# Fitting a minibinder to holo-[acyl-carrier-protein] synthase

Our target is bacterial holo-[acyl-carrier-protein] synthase, the enzyme that activates acyl carrier protein for fatty acid synthesis.

Target sequence: MIIGIGTDIVVIDRINAAITRFGDRFLRRIFTDGEISQAQKRKSPDTGPDTGPDTGPDTGSDTGPNARFYAMRFAAKEAAWKALSPGRDQGVGWRDFEVISNPDGSPGLLFHGRAAGVFETMTNGKGKTSLSLSDDGGFALAFVVLSAS

Our starting minibinder, 67 residues long: MKRLTVWSLRVRASFVLKGVDEELSEEEIDRLMDEIENDPNIRTPEDVVEFLRKKFGKDVEIEIEEL

Modelled complex:
């Protein structure tokens, strides 16, 4: 049974601008260490027509900025938050949501902290998360379904 | 004049504090951000203004710039 649904669309350049302006401070407030580590392991995806090897103060990677990667995870967290229903927000934060790779390579979603508690209550401990990510034309999209058997 | 930029799920805005003479260290800014992001009662930019007035004085002039 579907218990909640959320979607979000993010302008990738807005995330790139935030990374350029605020650097590691922005990343660490929004993304988990696991997500940041995963971003650093990837080859630099094409982030636009004029992407240099080093476009900001956070340059610890040979791949340059990972704006598409982060934008999709930013959208995923917003979509997950919407799926939990804003009326049930009990101080849920960005890092309460973590995008992971499932065993089959597809994107997955873990809840931590207060978000995990909300989801547990919402589903009586029988919940499942489903996540789909896409990007095109400078936009990142995430779609989250919360279900319980 | 100091700027605090909040990128929480609920609040996406910059807050410009006027008349605050002391410099805020990076550590003090991080503590403020942690308090704002972890307080379930801070849900709007106006809630952040109230929080900042408690920290810096009720007469602090604060401008909101939405992101």
């Amino acid at each position: 049974m579907i218990i909640g649904i959320g979607t979000d669309i993010v302008v990738i350049d807005r995330i790139n601008a935030a990374i350029t302006r605020f650097g590691d401070r922005f990343l660490r407030r929004i993304f988990t260490d696991g997500e940041i580590s995963q971003a650093q392991k990837r080859k630099s995806p094409d982030t636009g027509p004029d992407t240099g090897p080093d476009t900001g103060p956070d340059t610890g990677s040979d791949t340059g900025p990972n704006a598409r990667f982060y934008a999709m995870r930013f959208a995923a967290k917003e979509a997950a938050w919407k799926a939990l229903s804003p009326g049930r927000d009990q101080g849920v934060g960005w890092r309460d949501f973590e995008v992971i790779s499932n065993p089959d390579g597809s994107p997955g979603l873990l809840f931590h902290g207060r978000a995990a508690g909300v989801f547990e209550t919402m589903t009586n401990g029988k919940g499942k998360t489903s996540l789909s990510l896409s990007d095109d034309g400078g936009f990142a999209l995430a779609f989250v379904v919360l279900s319980a058997s | 004049m100091k700027r605090l930029t909040v990128w929480s799920l609920r609040v996406r805005a910059s807050f410009v504090l006027k008349g605050v003479d002391e410099e805020l260290s990076e550590e003090e800014i991080d503590r403020l951000m942690d308090e704002i992001e972890n307080d379930p009662n801070i849900r709007t930019p106006e809630d952040v203004v109230e929080f900042l007035r408690k920290k810096f004085g009720k007469d602090v002039e604060i401008e909101i710039e939405e992101l």

The site combines a helical face, where the target's F22 and F26 lie among R21, R25 and R29, with a region around its W81, W94 and the loop from D89 to G93. Every structure and binding outcome here is predicted, and none is measured. Mutations always belong to the binder, and the residues they touch belong to the target.

## Round 1: S8E/R10L

We begin with S8, on the binder's first strand, which grazes W94, and R10, in the following loop, which rests on W81 and forms a salt bridge with D89. The result is a large predicted loss, with no reliable pose. Leucine cannot pair with aspartate, and the added glutamate may also be unwelcome near the target's D89.

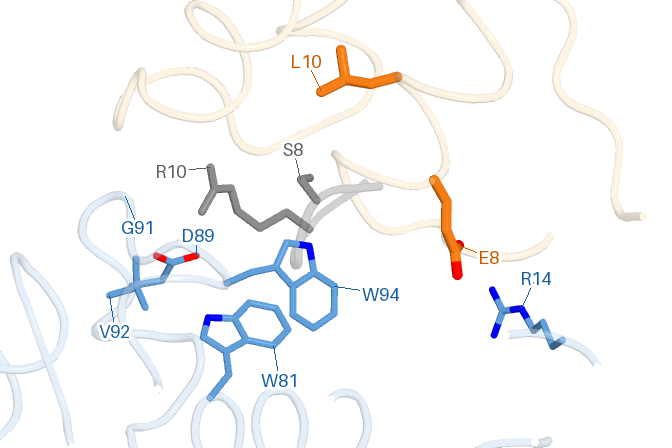
S8E/R10L overlaid on the earlier pose near W81, D89 and W94, with old side chains gray, new ones orange and target residues blue. Only one of the repeated predictions is pictured each time, with dashes for its possible hydrogen bonds; some don't hold up in repeat predictions, and the text doesn't count them.

## Round 2: E26L/R43P

The binder's helical E26 brushes R25, while its loop residue R43 brushes P86 and D89. Computed binding goes down, and the pose becomes uncertain. Even such light contacts may matter when they place opposite charges together.

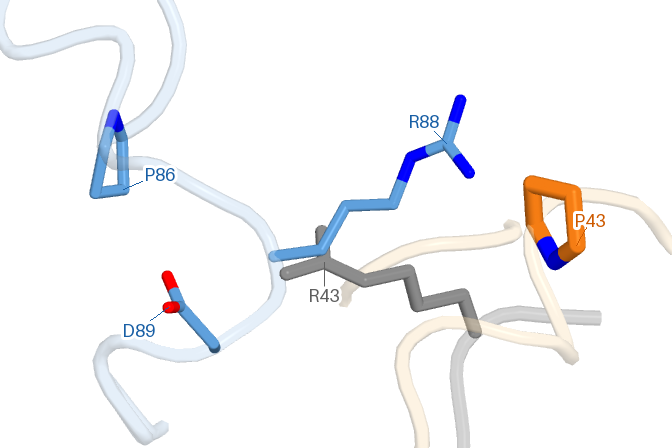
R43P beside the target's P86, R88 and D89.

## Round 3: L9G/R12D/D34F

In the binder's loop, L9 lies against W81, V92, G93 and W94. On its second strand, R12 touches W94 and pairs with E78; on its helix, D34 pairs with R29. This variant comes out far behind in the prediction, without a credible pose. Stripping a hydrophobic side chain, facing E78 with an acid and removing a salt bridge could each contribute.

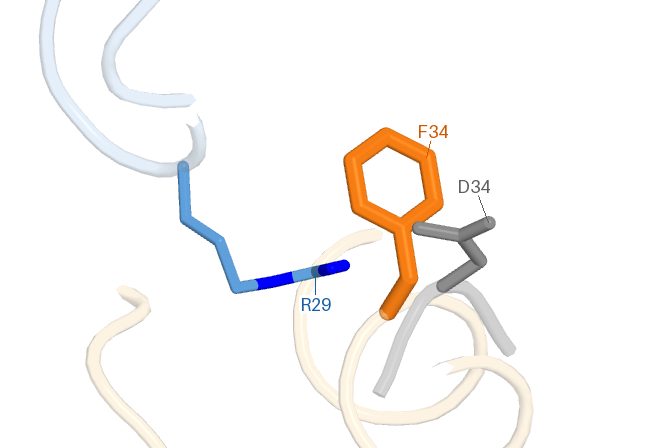
D34F overlaid on the earlier pose at the target's R29.

## Round 4: W7F/L9P/R12M

The binder's first-strand W7 contacts A18, F22, F26 and F74, and makes a backbone hydrogen bond to W94. L9 covers W81 and V92 through W94, while R12 meets E78 and W94. We get a predicted gain, and this becomes the best design so far.

The smaller F7 ring settles against F22, R25, F26, R29 and I30. P9 keeps leucine's partners, and M12 gives up the salt bridge but packs against F74 and W94. The nonpolar surfaces probably fit better, though we cannot credit any single mutation.

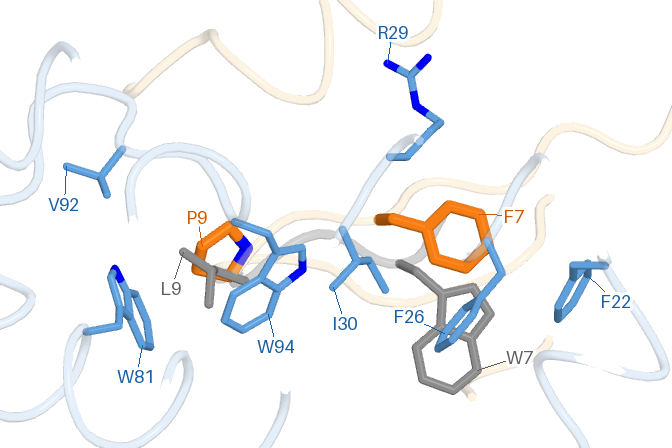
W7F/L9P among the target's F22, F26, I30, W81 and W94.

## Round 5: F7L/D34Y/L67R

Now the binder's F7 sits in the patch around F22 and F26, D34 pairs with R29, and the terminal L67 leans on F22. Computed binding drops sharply, leaving no dependable pose. Losing the ring or the acid could explain it, as could bringing arginine toward an already positive face.

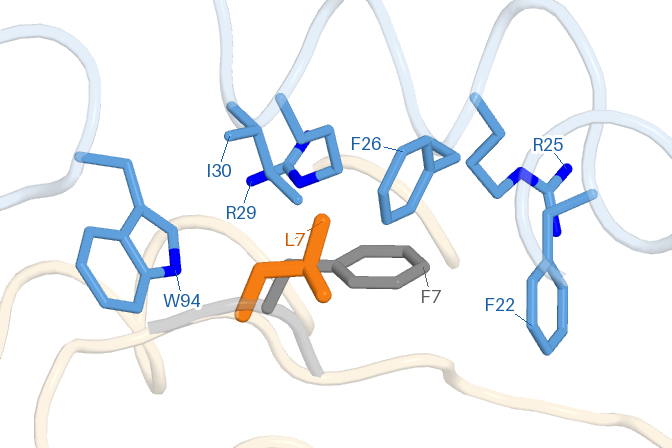
F7L overlaid on the earlier pose near the target's F22, F26 and I30.

## Round 6: F7V/S8D/S14L

On the binder's strands, F7 fills the F22/F26 patch, S8 skims W94 and S14 skims F22. The combination is predicted to be strongly deleterious, and its placement is uncertain. Valine may be too short to replace the ring, though the other mutations cloud that reading.

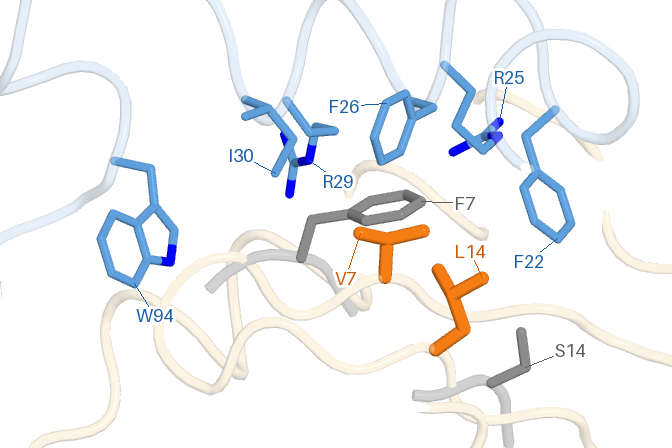
F7V/S14L near the target's F22, F26 and I30.

## Round 7: F7Y/S8N

The binder's F7, against F22, F26 and I30, acquires a hydroxyl, while S8, just touching W94, becomes an amide. A large predicted loss follows, with no convincing pose. Perhaps the patch cannot accommodate a polar ring tip, or perhaps position 8 needs to stay small.

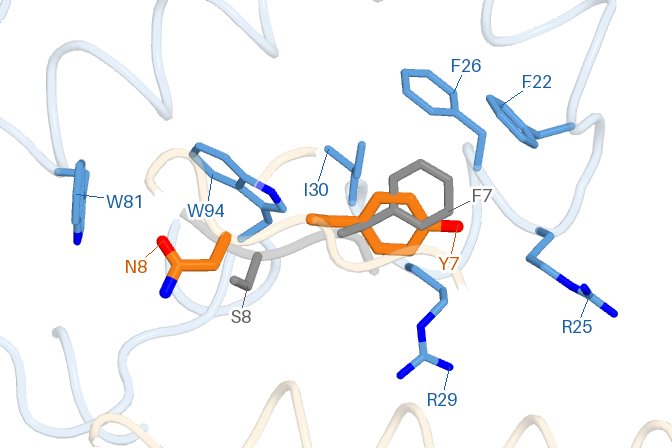
F7Y/S8N overlaid on the earlier pose near the target's F22, F26 and W94.

## Round 8: P9D/E37S/P40A

Here the binder's P9 nestles between W81 and W94, helical E37 pairs with R29, and loop residue P40 lies on Q90 and G91. Computed binding falls steeply, and no pose is trustworthy. Burying an aspartate between tryptophans is probably costly, and serine cannot replace the charge facing R29.

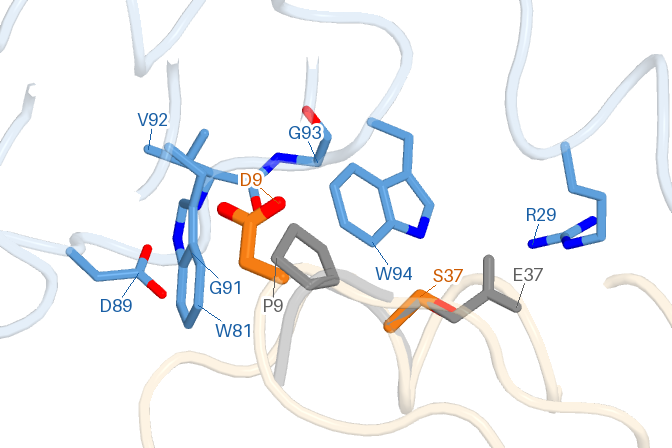
P9D/E37S overlaid on the earlier pose near the target's R29, W81 and W94.

## Round 9: M12L/N38A/E65R

The binder's M12 contacts F74 and W94, helical N38 makes a backbone hydrogen bond to R114, and third-strand E65 pairs with R21. In the prediction, this comes out well behind, with no settled pose. Reversing the charge opposite R21 is one suspect; branched leucine may also fit less easily than flexible methionine.

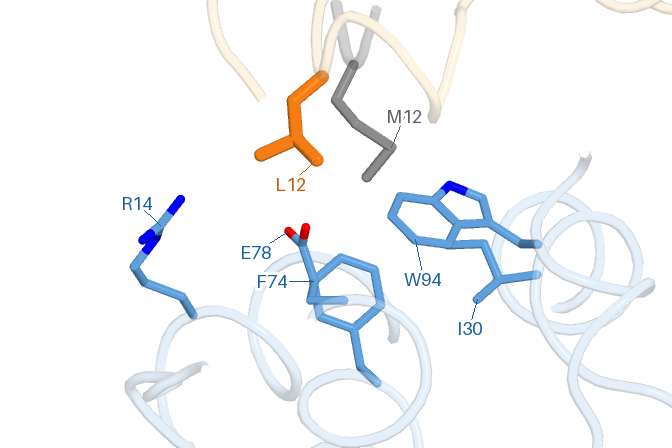
M12L overlaid on the earlier pose near the target's F74 and W94.

## Round 10: F7E/M33L/E37K

All three binder positions meet R29: F7 as part of its patch, helical M33 only lightly, and E37 through a salt bridge. The predicted loss is large, and the pose is unresolved. Glutamate among hydrophobic residues and lysine facing arginine both look like poor matches.

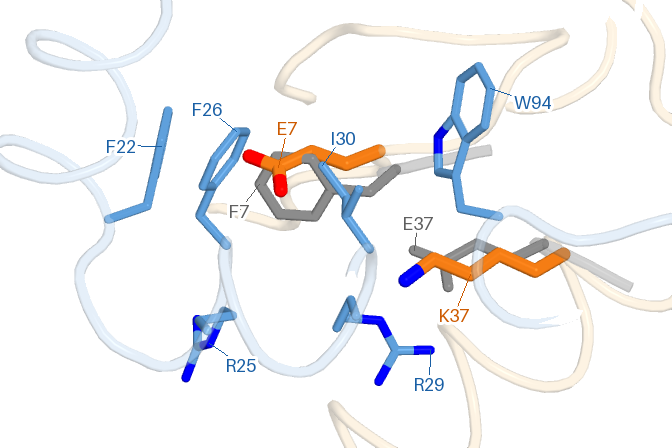
F7E/E37K overlaid on the earlier pose near the target's F22, F26 and R29.

## Round 11: I29L/M33L/L67I

On the binder's helix, I29 has no consistent partner and M33 grazes R29; at the chain's end, L67 touches F22. Computed binding goes up, so we carry all three forward. The contacts are essentially unchanged and do not explain the gain. We do learn that M33L, also in round 10, can be tolerated.

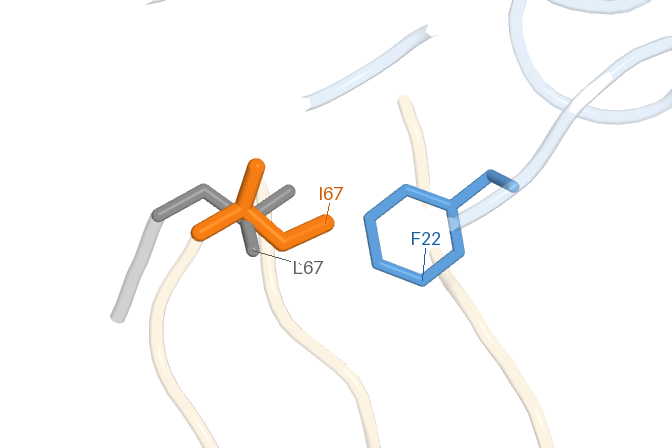
L67I beside the target's F22.

## Round 12: R10K/D34G/D39H

The binder's R10 touches W81 and G91, pairs with D89 and hydrogen-bonds to the V92 backbone. D34 pairs with R29, and loop residue D39 skims G91. These mutations are predicted to be highly deleterious.

K10 merely brushes W81, G34 and H39 have no stable partners, and the binder's P9 and P40 lose V92 and G91, respectively. Lysine keeps the charge but apparently cannot reproduce arginine's hydrogen bonding, and glycine may weaken the helix.

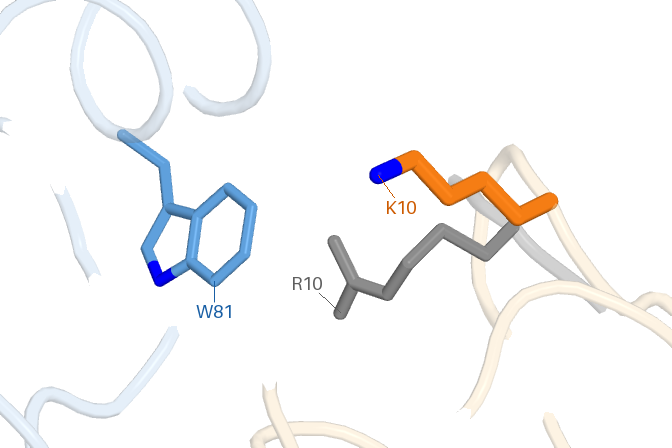
R10K near the target's W81, with the old binder overlaid on the new pose.

## Round 13: D30S/P40Y/I67D

The binder's helical D30 pairs with R29, P40 rests on Q90 and G91, and I67 covers F22. Computed binding goes far down, with no reliable pose. The cost may come from the missing salt bridge, a bulky ring against the target's loop, or a charge beside F22.

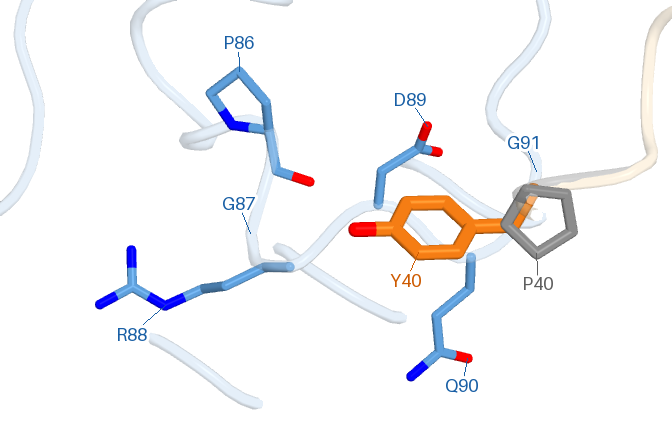
P40Y overlaid on the earlier pose along the target's loop from P86 to G91.

## Round 14: F7N/R10H/E26R

The binder's F7 occupies the F22/F26 patch and R10 grips the D89 loop, while E26 currently has no lasting contact. We see a large predicted loss and no believable pose. Asparagine offers little hydrophobic surface and histidine lacks arginine's reach, so both contact regions probably suffer.

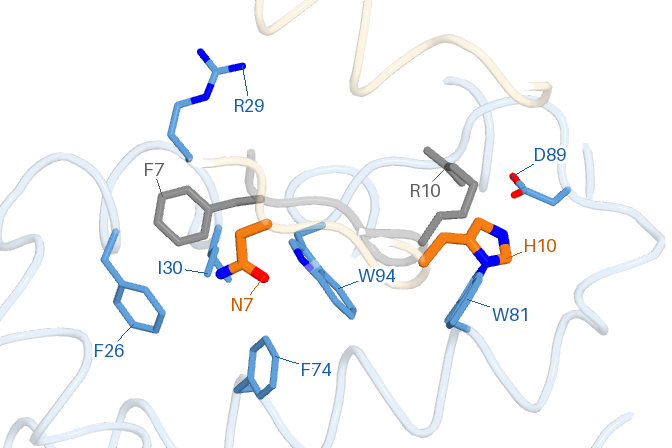
F7N/R10H overlaid on the earlier pose near the target's F26, W81 and D89.

## Round 15: T5P/N38F

The binder's first-strand T5 lies against F22, and N38 now hydrogen-bonds to the G91 backbone. The pair brings a large predicted gain and becomes the best design so far.

P5 stays on F22, while F38 packs onto G93 and makes a backbone hydrogen bond to R114. The binder's L29, L33 and P40 also pick up packing against R25, R29 and D89, respectively. Glycine leaves its backbone exposed to a flat ring, and proline may steady the binder's strand, but their contributions cannot be separated.

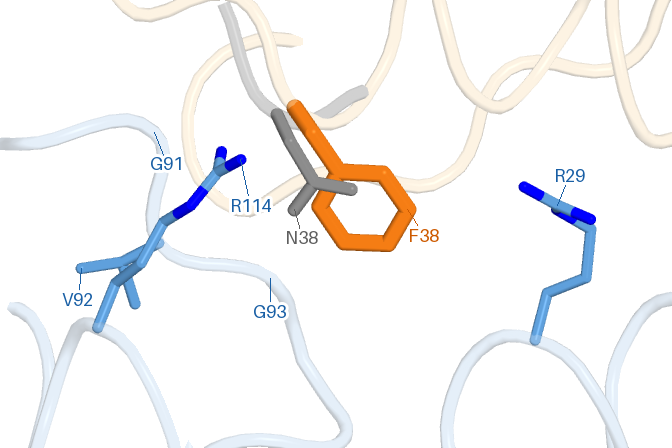
N38F near the target's G91, G93 and R114.

## Round 16: P9R/S14V/E26D

In this design, the binder's P9 lies on W81 and V92 through W94, S14 touches F22, and E26 pairs with R25. The variant comes out far behind in the prediction.

R9 reaches E78 and keeps both tryptophans but leaves V92 and G93. V14 stays on F22, and D26 loses R25. The binder also loses its R10 salt bridge to D89, its F7 contact with I30 and its S8 hydrogen bond to W94, suggesting that the long arginine displaces its neighbors.

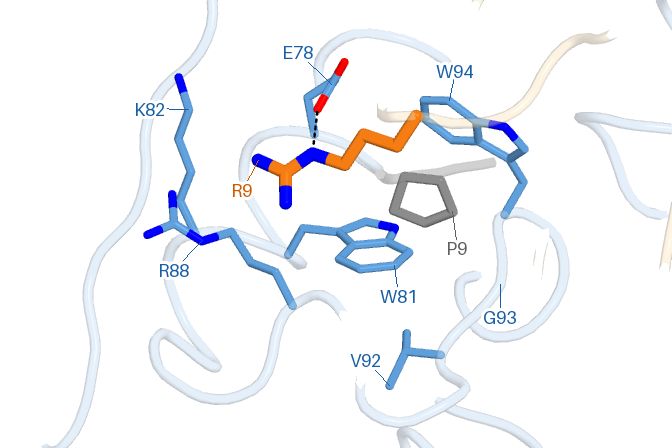
P9R among the target's E78, W81 and W94.

## Round 17: P9R/E26D

Next we change the binder's P9, between the tryptophans, and E26, opposite R25, while keeping S14. Computed binding goes down, though less severely. D26 holds R25 this time and R9 again reaches E78, but the same neighboring contacts disappear. The comparison suggests that S14V adds to the predicted loss in round 16.

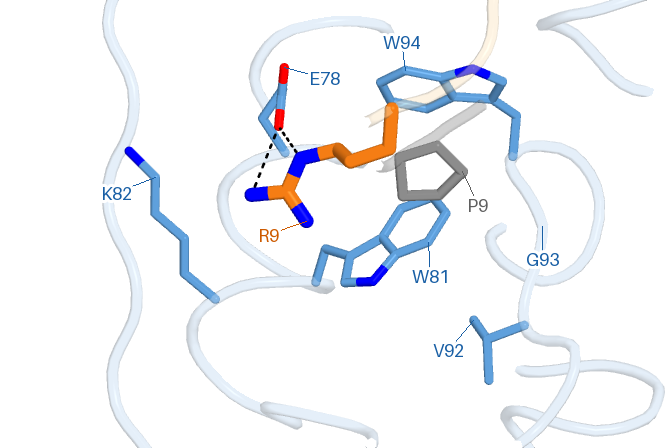
P9R with the target's E78, W81, V92 and W94.

## Round 18: R3L/P9R/S14V

The binder's first-strand R3 sits near the like-charged R21, P9 rests between the tryptophans, and S14 meets F22. The predicted loss is large. L3 finds no steady partner, V14 keeps F22, and R9 pairs with E78 while the binder's R10 again releases D89. Any relief from removing the repulsion appears insufficient.

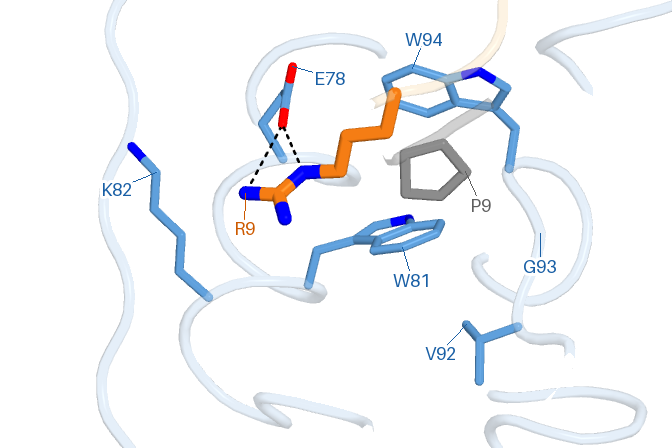
P9R near the target's E78, W81, G93 and W94.

## Round 19: P9G/L33Y

The binder's P9 packs against W81 and V92 through W94, and L33 against R29. This pair is predicted to be strongly deleterious. G9 hardly reaches the tryptophans, Y33 shifts to R25, and the binder's R10 loses D89 and G91. Position 9 seems to need a nonpolar side chain both to fill space and to position its neighbor.

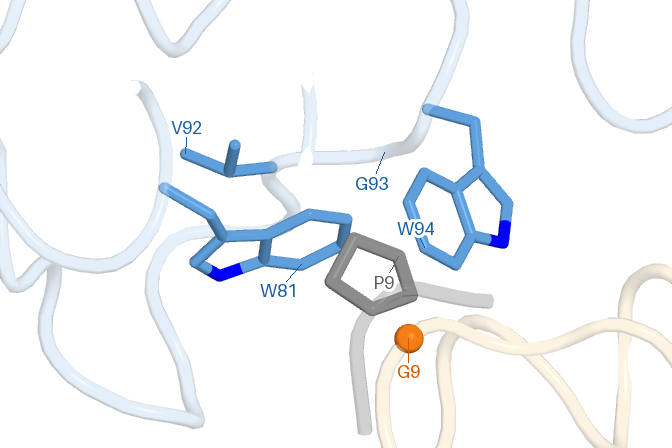
P9G beside the target's W81, V92, G93 and W94.

## What the target wants

The overall best is the round 15 design, carrying T5P/W7F/L9P/R12M/I29L/M33L/N38F/L67I. It has a confidently modelled interface and a large predicted gain over the start.

Its sequence: MKRLPVFSPRVMASFVLKGVDEELSEEELDRLLDEIEFDPNIRTPEDVVEFLRKKFGKDVEIEIEEI

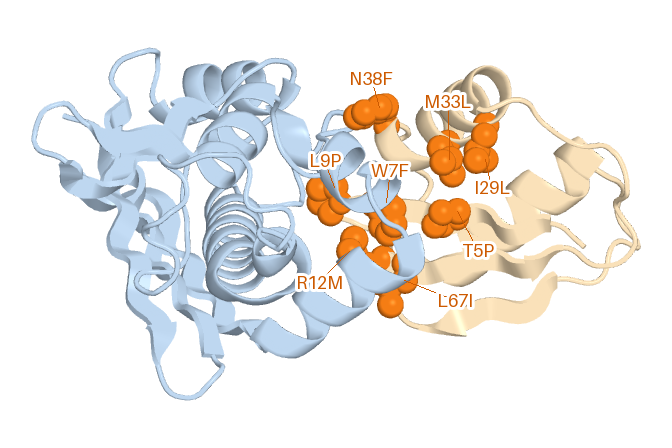
The final complex, with the target pale blue, the binder pale orange and side chains that differ from the start as orange spheres.

Because mutations come in groups, individual preferences remain inferences. The predictions favor a hydrophobic center: phenylalanine at binder position 7 against the target's F22, F26 and I30, proline at 9 between W81 and W94, and methionine at 12 against F74 and W94. The binder's P5 and I67 flank the target's F22, its F38 and P40 cover the target's loop, and small serines suit positions 8 and 14.

Around that center, the predictions favor complementary charges: arginine at binder position 10 for the target's D89, and acids at 26, 30, 34, 37 and 65 for its R21, R25, R28 and R29. They argue against removing or reversing those charges, making position 7 smaller or more polar, and placing glycine or a charged residue at 9, even one that makes a new salt bridge.